The target was a methyltransferase type 11 domain-containing protein, and the sequence used may represent one domain of it. Its binding site combined helices bearing aromatic and aliphatic side chains with several acidic loops.

Target sequence: MGNSDRENRKLWDAWSDDHQALWNAATAEGGLPPVYSPLPDPASMADWQADRLPAREDTAFVELGCGGGQGTVGVARDGVERAVGVDFSIEQLRHAVRLRDLYGVDARFVTGDVTDVPLADDAFDVAYSGFVYFMVEDLDAALGEAHRLLRDGGVLTFDVPHPFHELFDPETLALERSYHVTGPRRDKHDDVLHDDIVVFDRTVGDLHAALVDAGFTVKEVYEVPQSDDPDDYDEDPGGSSSPELRAKVPRTLGFWAVAD

The binder was a nanobody (VHH), starting from this sequence: EVQLVESGGGLVQPGGSLTLSCAASGFTVKRAGMAWYRQAPGKKRELVAGITTKGKTKYMDSVKGRFTISRDNAKNSVYLQMNSLRAEDTAVYYCAALFTRYSFTLLYWGQGTLVTVSS

The two are predicted to dock like this:
């Protein structure tokens, strides 16, 4: 684990209760806290996905950087054969275990670094990582681990904050940073926390090349949201984005790739 | 270090008014998204009103025109003015501070203040 990764782990441990508070607020009623499934909807999946992905009851799934478990519990609820979540934050995994127990599903949670995962080679059909890799210093190691965990022909999907979105001031829409400047950046919290998250700025091309170098074939790239109408978007209460910005550039960049 | 202390709850008749206050410490209310949530017995906690760092406001449909969220930066406080109160407004009301980074939201709760609307 690199030095920036150790700093980020400490930060996520400290933030965990507050990060999970919004998710957990839904538990007071006859519903459970929300979960989601990163698996494609069988009714709308692409043909190549339908050809490569097993039936859900035959699927071994791993989430790399699972946080409070919303994705891992979500796929376990969907009836996958095996659902495993990996996160380096013990405090996030405490929330994940609680969520699993509330849903009564069979999901396993493992403490681990996504660059050195304590799971067997060729064990999974699908690997997912949501908003994790942009905080990982050694992306090549992380993608190498994802490839190692997947069976031949297995599928990786991941998403990150879109690098275009992060270049602009969300209020003025002014271009404030260069797309060409890559590498580590401290994202400062001046008023609330005295620790900074470290992110690693990468271009779309950098991410694609890293996938290819790790032995993946990229099947899809997605960029969301796609509406050009600001009225389709909610305000970001903290001011890190805006409807006006999201109407002009995507906020999320994602990939679907196959371990061939 | 982030603290939110609500006050101003109580018993009020239908059609009456109350002002809820939220005193913040450990951060500047101007620099955070601020919100009021409420939770009635047996129900989910739900967003009632919010105010962004830019001062834009949002209200749930059932309170529009009756409730007003406001911010007083000098007192580091947020308020919810509640007019034309109805029985269905009975709930514990919570102040919340929201800090958003890369689509992550950190949410901090106050302890809550009870509002009872009853004849």
């Amino acid at each position: 684990m690199g030095n920036s990764d150790r700093e980020n782990r400490k930060l996520w441990d400290a933030w965990s209760d507050d990060h999970q508070a919004l998710w957990n607020a839904a538990t007071a009623e006859g519903g459970l806290p929300p979960v989601y499934s990163p698996l494609p909807d069988p009714a709308s999946m692409a043909d190549w996905q339908a050809d490569r992905l097993p039936a859900r009851e035959d699927t071994a799934f791993v989430e790399l950087g699972c946080g409070g478990g919303q994705g891992t519990v979500g796929v376990a609820r969907d009836g996958v054969e095996r659902a495993v979540g990996v996160d380096f934050s013990i405090e996030q995994l405490r929330h994940a275990v609680r969520l699993r127990d509330l849903y009564g599903v069979d999901a396993r949670f493992v403490t681990g670094d996504v660059t050195d995962v304590p799971l067997a080679d060729d064990a999974f059909d699908v690997a997912y990582s949501g908003f994790v890799y942009f905080m990982v210093e050694d992306l090549d190691a992380a993608l190498g681990e994802a490839h190692r965990l997947l069976r031949d022909g297995g599928v990786l999907t991941f998403d990150v904050p879109h690098p275009f979105h992060e270049l602009f001031d969300p209020e003025t829409l002014a271009l404030e940073r260069s797309y060409h400047v890559t590498g580590p950046r401290r994202d400062k919290h001046d008023d609330v926390l005295h620790d900074d998250i470290v992110v690693f700025d990468r271009t779309v091309g950098d991410l694609h090349a890293a996938l290819v170098d790790a032995g993946f074939t990229v099947k899809e790239v997605y960029e969301v949201p796609q509406s050009d109408d600001p009225d389709d978007y909610d305000e970001d209460p903290g001011g890190s984005s805006s409807p006006e910005l999201r109407a002009k550039v995507p906020r999320t960049l994602g990939f679907w790739a196959v371990a061939d | 270090e982030v603290q939110l202390v609500e006050s101003g709850g109580g018993l009020v008749q239908p059609g009456g008014s109350l002002t809820l206050s939220c005193a913040a410490s450990g951060f500047t209310v101007k620099r955070a998204g601020m919100a009021w949530y409420r939770q009635a017995p047996g129900k989910k906690r739900e967003l009632v009103a919010g105010i962004t760092t830019k001062g834009k406001t949002k209200y749930m449909d059932s309170v529009k025109g009756r409730f007003t969220i406001s911010r007083d930066n000098a007192k580091n406080s947020v308020y919810l003015q509640m007019n034309s109160l109805r029985a269905e407004d009975t709930a514990v009301y919570y102040c919340a501070a929201l800090f958003t980074r890369y689509s992550f939201t950190l949410l901090y709760w106050g302890q809550g203040t009870l509002v009872t609307v009853s004849s």

Residues are numbered sequentially along each chain, not by an antibody scheme. All structures and binding changes described here were computational predictions, not experimental observations. In each round, mutations were made in the best design so far, called the parent.

## Round 1: G33A and R101F

G33A in CDR1 and R101F in CDR3 were together expected to weaken the complex. Binder Gly33 had grazed target Pro237 and Gly238, while binder Arg101 had formed a salt bridge with target Asp187 and rested against His189. The variant could not be placed reliably, so neither mutation could be singled out. The starting design remained the parent.

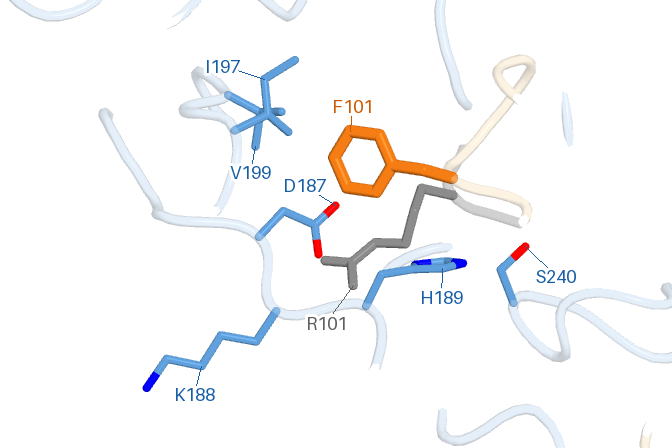
R101F near target Asp187 and His189, with the old side chain gray, the new one orange and target residues blue. Dashes in these pictures mark polar contacts in a single prediction; only those that persist from model to model count as bonds in the text.

## Round 2: L98D and T105E

With L98D and T105E in CDR3, predicted affinity came out behind the parent's. Binder Leu98 had lain at the edge of target Pro237, and Thr105 against target Leu22. No dependable pose emerged, but carboxylates may have been costly to desolvate beside these nonpolar residues. Both mutations were dropped.

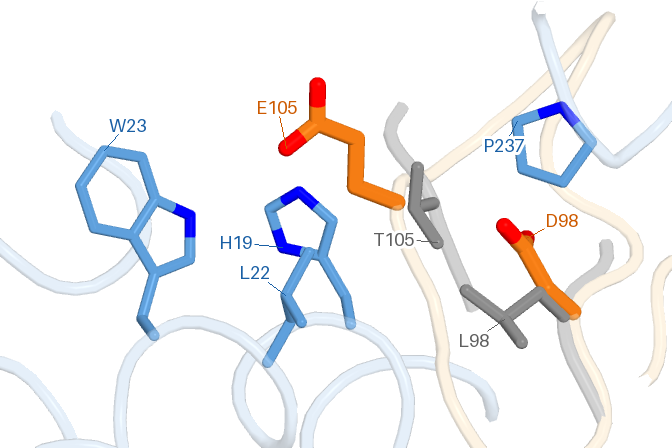
T105E and L98D, overlaid on the parent's pose, with target Leu22, Trp23 and Pro237.

## Round 3: R101H and T105N

After R101H and T105N in CDR3, the binder showed a large loss in predicted affinity, and neither was kept. Histidine, shorter than arginine and mostly neutral, was unlikely to preserve the salt bridge to target Asp187, and asparagine offered target Leu22 less nonpolar surface than threonine. The variant's placement was too uncertain to confirm either idea.

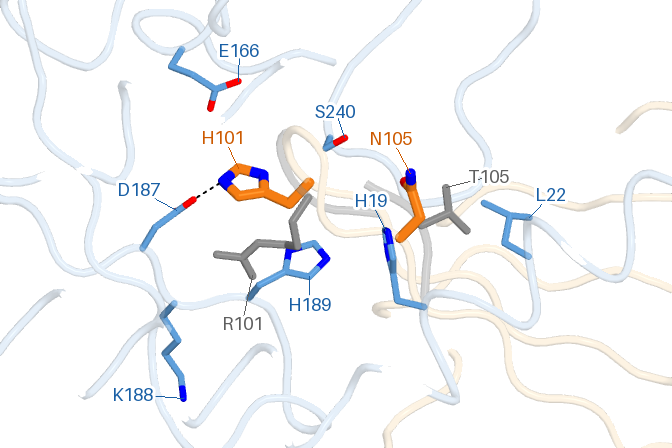
R101H and T105N with target Leu22, Asp187 and His189.

## Round 4: T53Y and L107F

The variant with T53Y in CDR2 and L107F in CDR3 was predicted to bind worse and was set aside. Binder Thr53 had made a backbone hydrogen bond with target Pro237; Tyr53 instead bonded to the backbone of target Ser241 and leaned on Asp236 and Gly239. Binder Phe107 kept the backbone bond to target Asp18 but lost contact with Ala21. Either ring may have been too bulky for the original fit.

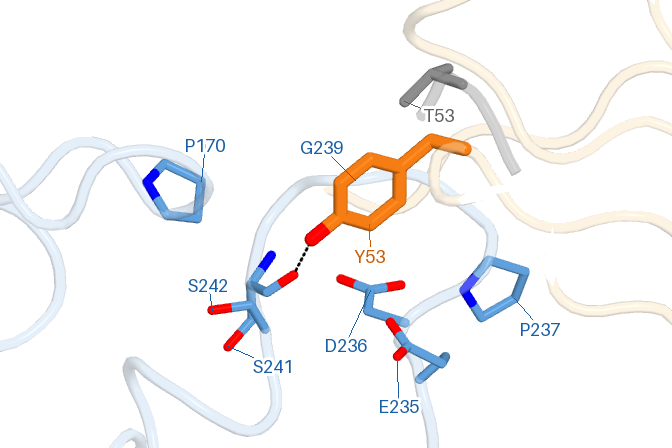
T53Y beside target Asp236, Pro237, Gly239 and Ser241.

## Round 5: T52I and L106I

Grafting T52I in CDR2 and L106I in CDR3 onto the parent loosened its modelled grip, so the parent stood. Binder Thr52 had touched target Glu235 and Pro237, and Leu106 had nestled among target Trp15, Asp18 and His19. Losing a hydroxyl or moving a side-chain branch may have spoiled these fits, though there was no trustworthy pose to check.

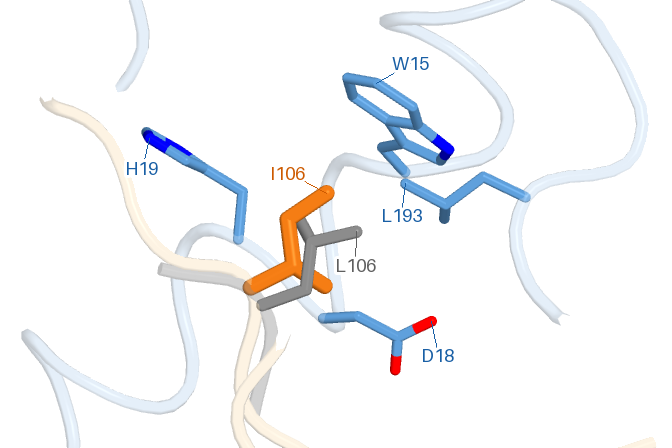
L106I among target Trp15, Asp18, His19 and Leu193.

## Round 6: A32V and F99L

A32V in CDR1 and F99L in CDR3 were expected to weaken the complex greatly and were discarded. Binder Ala32 had only brushed target Pro237, while Phe99 had lain against target Val192. The new contacts were unresolved; crowding by valine and loss of the aromatic face were both plausible causes.

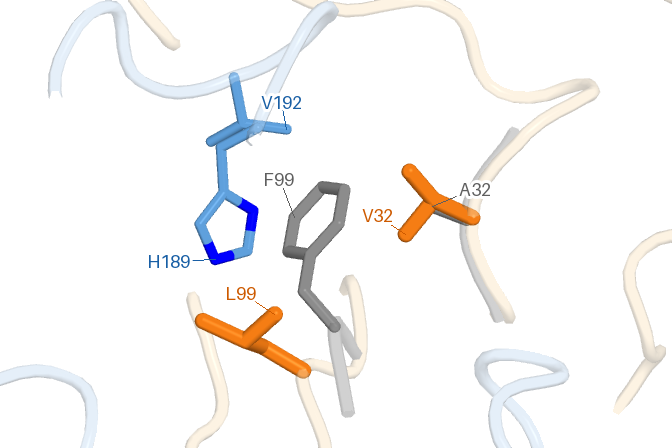
F99L and A32V, overlaid on the parent's pose, with target His189 and Val192.

## Round 7: R31K and K54R

With R31K in CDR1 and K54R in CDR2, predicted affinity came out ahead. Binder position 31 stayed marginal, near target Asp191. Binder Lys54 had simply touched target Glu171, whereas Arg54 formed salt bridges with target Glu235 and Glu244, although binder Lys56 lost its own bridge to Glu235. Arginine's broad guanidinium group probably suited this acidic cluster, but it was not tested alone. This variant became the parent.

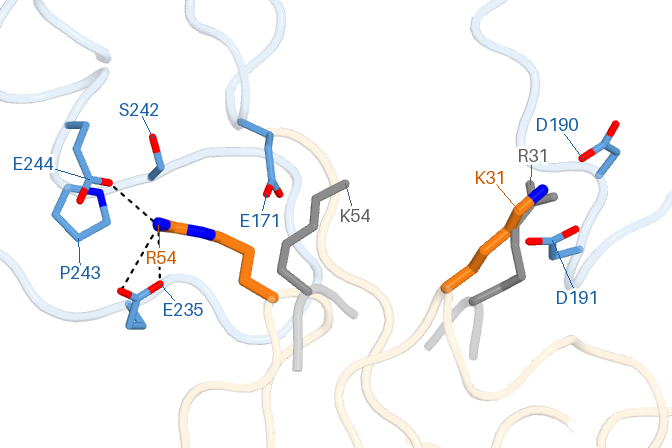
K54R and R31K with target Glu171, Asp191, Glu235 and Glu244.

## Round 8: G33P and F104Y

After G33P in CDR1 and F104Y in CDR3, the binder showed a large loss in computed affinity. Binder Gly33 had skirted target Pro237, and Phe104 had sat against target Trp12, Trp15 and His19. Proline restricts the backbone and lacks an amide hydrogen, which may have hindered a close approach, but without a reliable pose the cause stayed open. Neither mutation was kept.

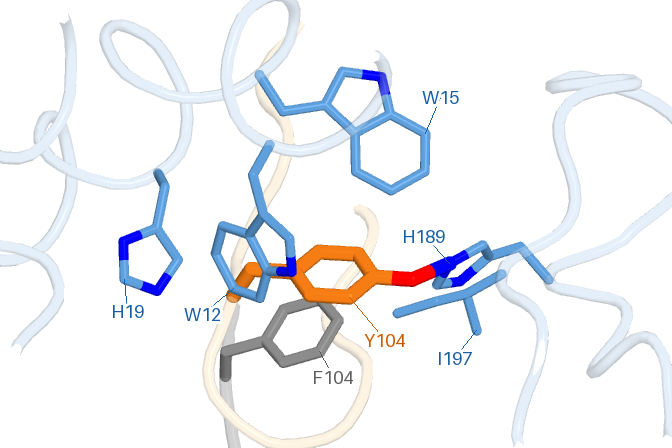
F104Y near target Trp12, Trp15 and His19.

## Round 9: G26N and F99P

The variant with G26N in CDR1 and F99P in CDR3 was predicted to bind far worse and was dropped. Both original residues had bordered target Val192, with Phe99 making the firmer contact. The variant's binding mode was uncertain, but this second large loss on replacing Phe99 suggested that its ring mattered, for packing or for loop shape.

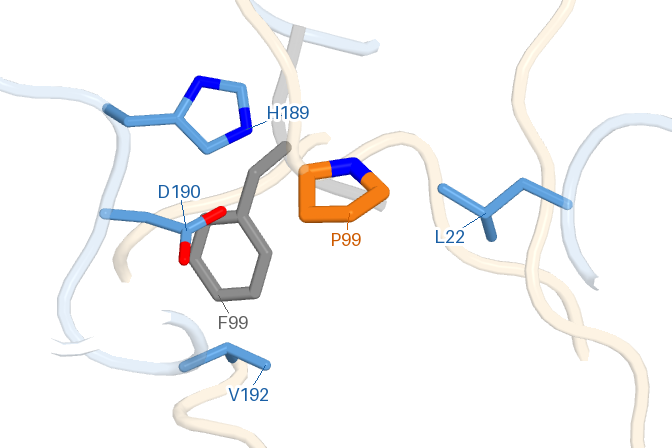
F99P beside target His189 and Val192.

## Round 10: T100R and F104Y

Grafting T100R and F104Y onto the parent's CDR3 greatly loosened its modelled grip. Binder Thr100 had fitted against target Asp236 and Gly238, whereas Arg100 ended up near target Arg251, where the like charges probably repelled. Binder Tyr104 still met target Trp12 and Trp15 but exchanged His19 for Ile197. New backbone hydrogen bonds elsewhere apparently did not compensate, and the parent was retained.

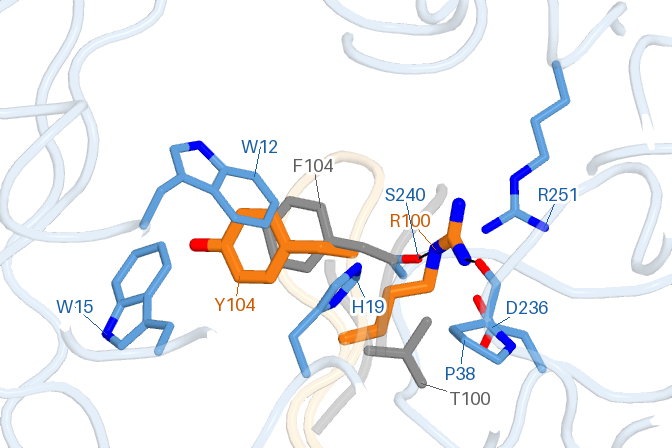
T100R and F104Y with target Trp12, Trp15, Asp236 and Arg251.

## Round 11: Y102R and T105M

Y102R and T105M, both in CDR3, were expected to weaken the complex. Binder Tyr102 had lain among target Phe134, Pro161 and Val199 while hydrogen bonding to Arg185 and Asp187. Its replacement gained a salt bridge to target Asp201, but lost those hydrogen bonds and approached target Arg177 and Arg185. That cost may have outweighed the new packing of binder Met105 against target Leu22 and Leu39. The pair was not carried forward.

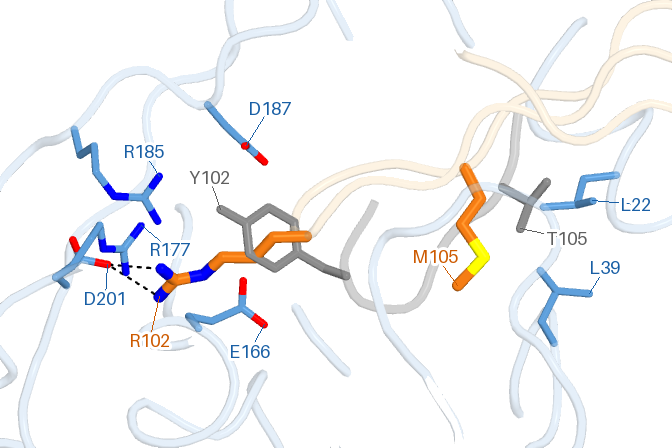
Y102R and T105M with target Leu22, Arg177, Arg185 and Asp201.

## Round 12: K30S and S103G

With K30S in CDR1 and S103G in CDR3, predicted affinity came out ahead of the parent's. Binder position 30 made no lasting contact before or after. Binder Ser103 had touched target Phe131, while Gly103 only skimmed target Arg251, so the local contacts did not explain the gain.

Elsewhere, target Pro237 gained a backbone hydrogen bond with binder Gly33 and packing from binder Leu98 and Thr100. A more flexible CDR3 may have let the binder settle closer. This variant became the parent.

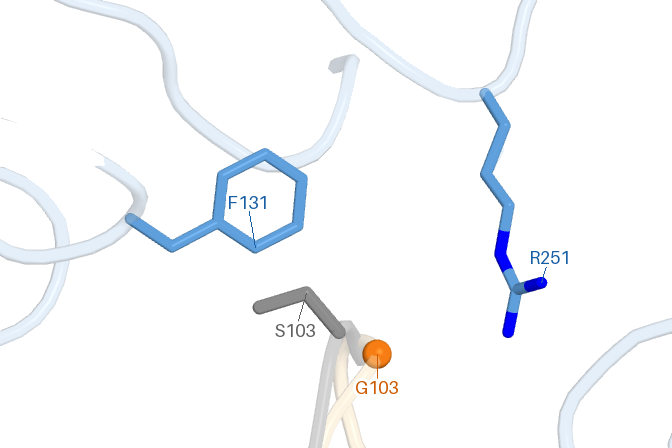
S103G with target Phe131 and Arg251.

## Round 13: T53V and R101F

After T53V in CDR2 and R101F in CDR3, the binder showed a gain in predicted affinity, and both were carried forward. Binder Val53 gave up threonine's hydrogen bond to target Gly239 but preserved the backbone bond with Pro237. Binder Phe101 traded the salt bridge with target Asp187 for packing against Trp15 and His189, whose rings plausibly suited an aromatic partner. Binder Arg54 also added a salt bridge to target Glu171.

R101F had been part of the loss in round 1, which cast suspicion on G33A, although the parents differed too.

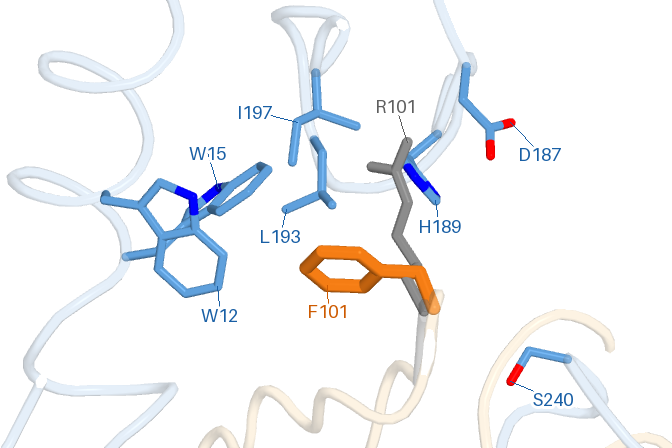
R101F among target Trp15, Asp187 and His189.

## Round 14: F104R and L107Y

The variant with F104R and L107Y in CDR3 was predicted to bind far worse. Binder Phe104 had occupied a pocket lined by target Trp12, His19, Phe131, Phe134 and Met135. Arg104 touched only target His19 and Trp23, consistent with a charge being unwelcome in that largely nonpolar pocket. Binder Tyr107 also lost leucine's backbone bond to target Asp18. The parent was unchanged.

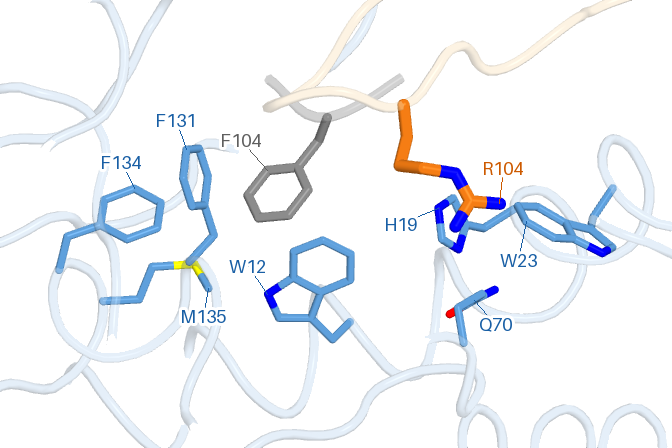
F104R with target Trp12, His19, Trp23 and Phe134.

## Round 15: F104Y and Y108R

Grafting F104Y and Y108R onto CDR3 left the modelled grip about the same, and the parent was kept. Binder Tyr104 held the pocket contacts and added a hydrogen bond to the backbone of target Phe131. Binder Arg108 replaced packing against target Asp18 with a salt bridge, while Phe101 lost touch with target His189. Tyrosine thus seemed tolerable at 104 here, hinting that the losses in rounds 8 and 10 owed more to G33P and T100R.

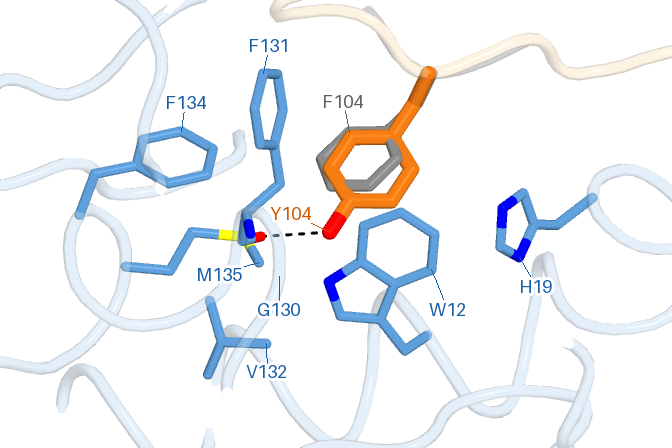
F104Y among target Trp12, Phe131, Phe134 and Met135.

## Round 16: L106E and L107H

L106E and L107H in CDR3 were expected to weaken the complex severely and were dropped. Binder Leu106 had contacted target Trp15, Asp18, His19 and Leu193; glutamate found no stable partner, perhaps repelled by Asp18. Binder His107 still touched target Leu22 but lost Ala21 and the backbone bond to Asp18. This helical face appeared to prefer nonpolar side chains.

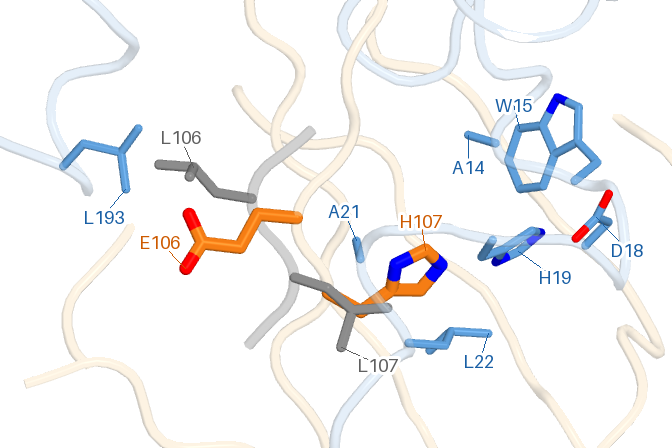
L107H and L106E along target Trp15, Asp18, Ala21 and Leu22.

## Round 17: G33S and L98I

With G33S in CDR1 and L98I in CDR3, predicted affinity came out far behind, and neither was kept. Binder Ser33 touched target Pro237 without glycine's backbone hydrogen bond, and binder Ile98 only grazed the proline that Leu98 had pressed against. The fit there seemed to leave little room for added bulk or altered branching.

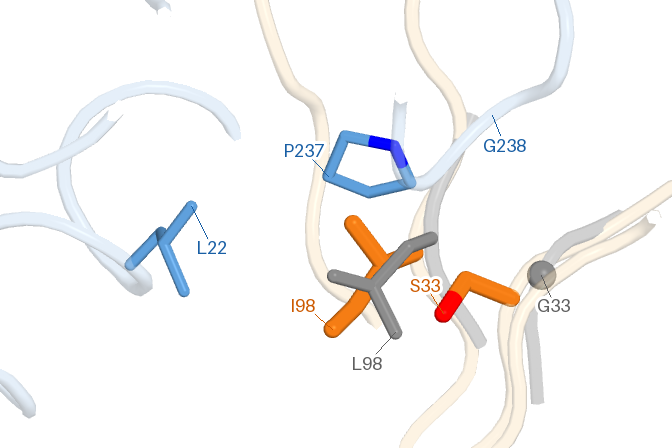
G33S and L98I near target Pro237 and Gly238.

## The resulting design and the target's preferences

The best design came from round 13. It carried K30S, R31K, T53V, K54R, R101F and S103G, and was predicted to bind far better than the start, with a confidently modelled interface.

Its sequence: EVQLVESGGGLVQPGGSLTLSCAASGFTVSKAGMAWYRQAPGKKRELVAGITVRGKTKYMDSVKGRFTISRDNAKNSVYLQMNSLRAEDTAVYYCAALFTFYGFTLLYWGQGTLVTVSS

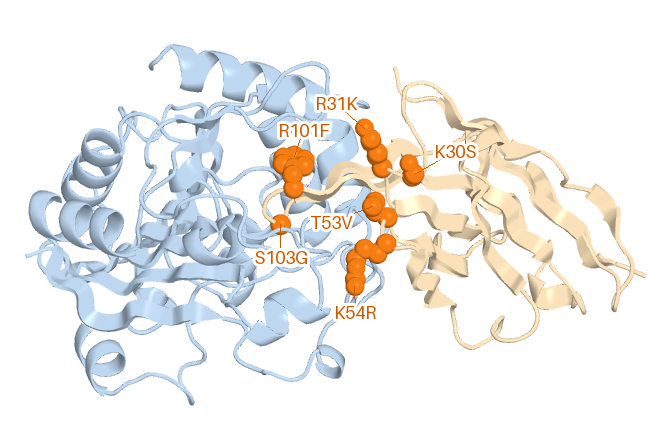
The whole final complex, with the target pale blue, the binder pale orange and side chains that differ from the start as orange spheres.

Because mutations came in pairs, preferences at single positions remained inferences. CDR3 carried most of the interface. There the predictions favored aromatic residues: Phe99 against target Val192, Phe101 against target Trp15 and His189, Tyr102 bonded to target Arg185 and Asp187, and phenylalanine, or possibly tyrosine, at 104 in the pocket by target Trp12 and Phe134. They also favored leucines at 106 and 107 along the target helix, with the backbone bond to Asp18 intact.

Around target Pro237, the favored binder had Gly33, Leu98 and compact side chains at 53 and 100, with Arg54 reaching the nearby glutamates. The predictions argued against crowding that loop, replacing the nonpolar residues at 98, 104 or 106 with charged ones, and putting arginine at 100 or 102, close to the target's own arginines.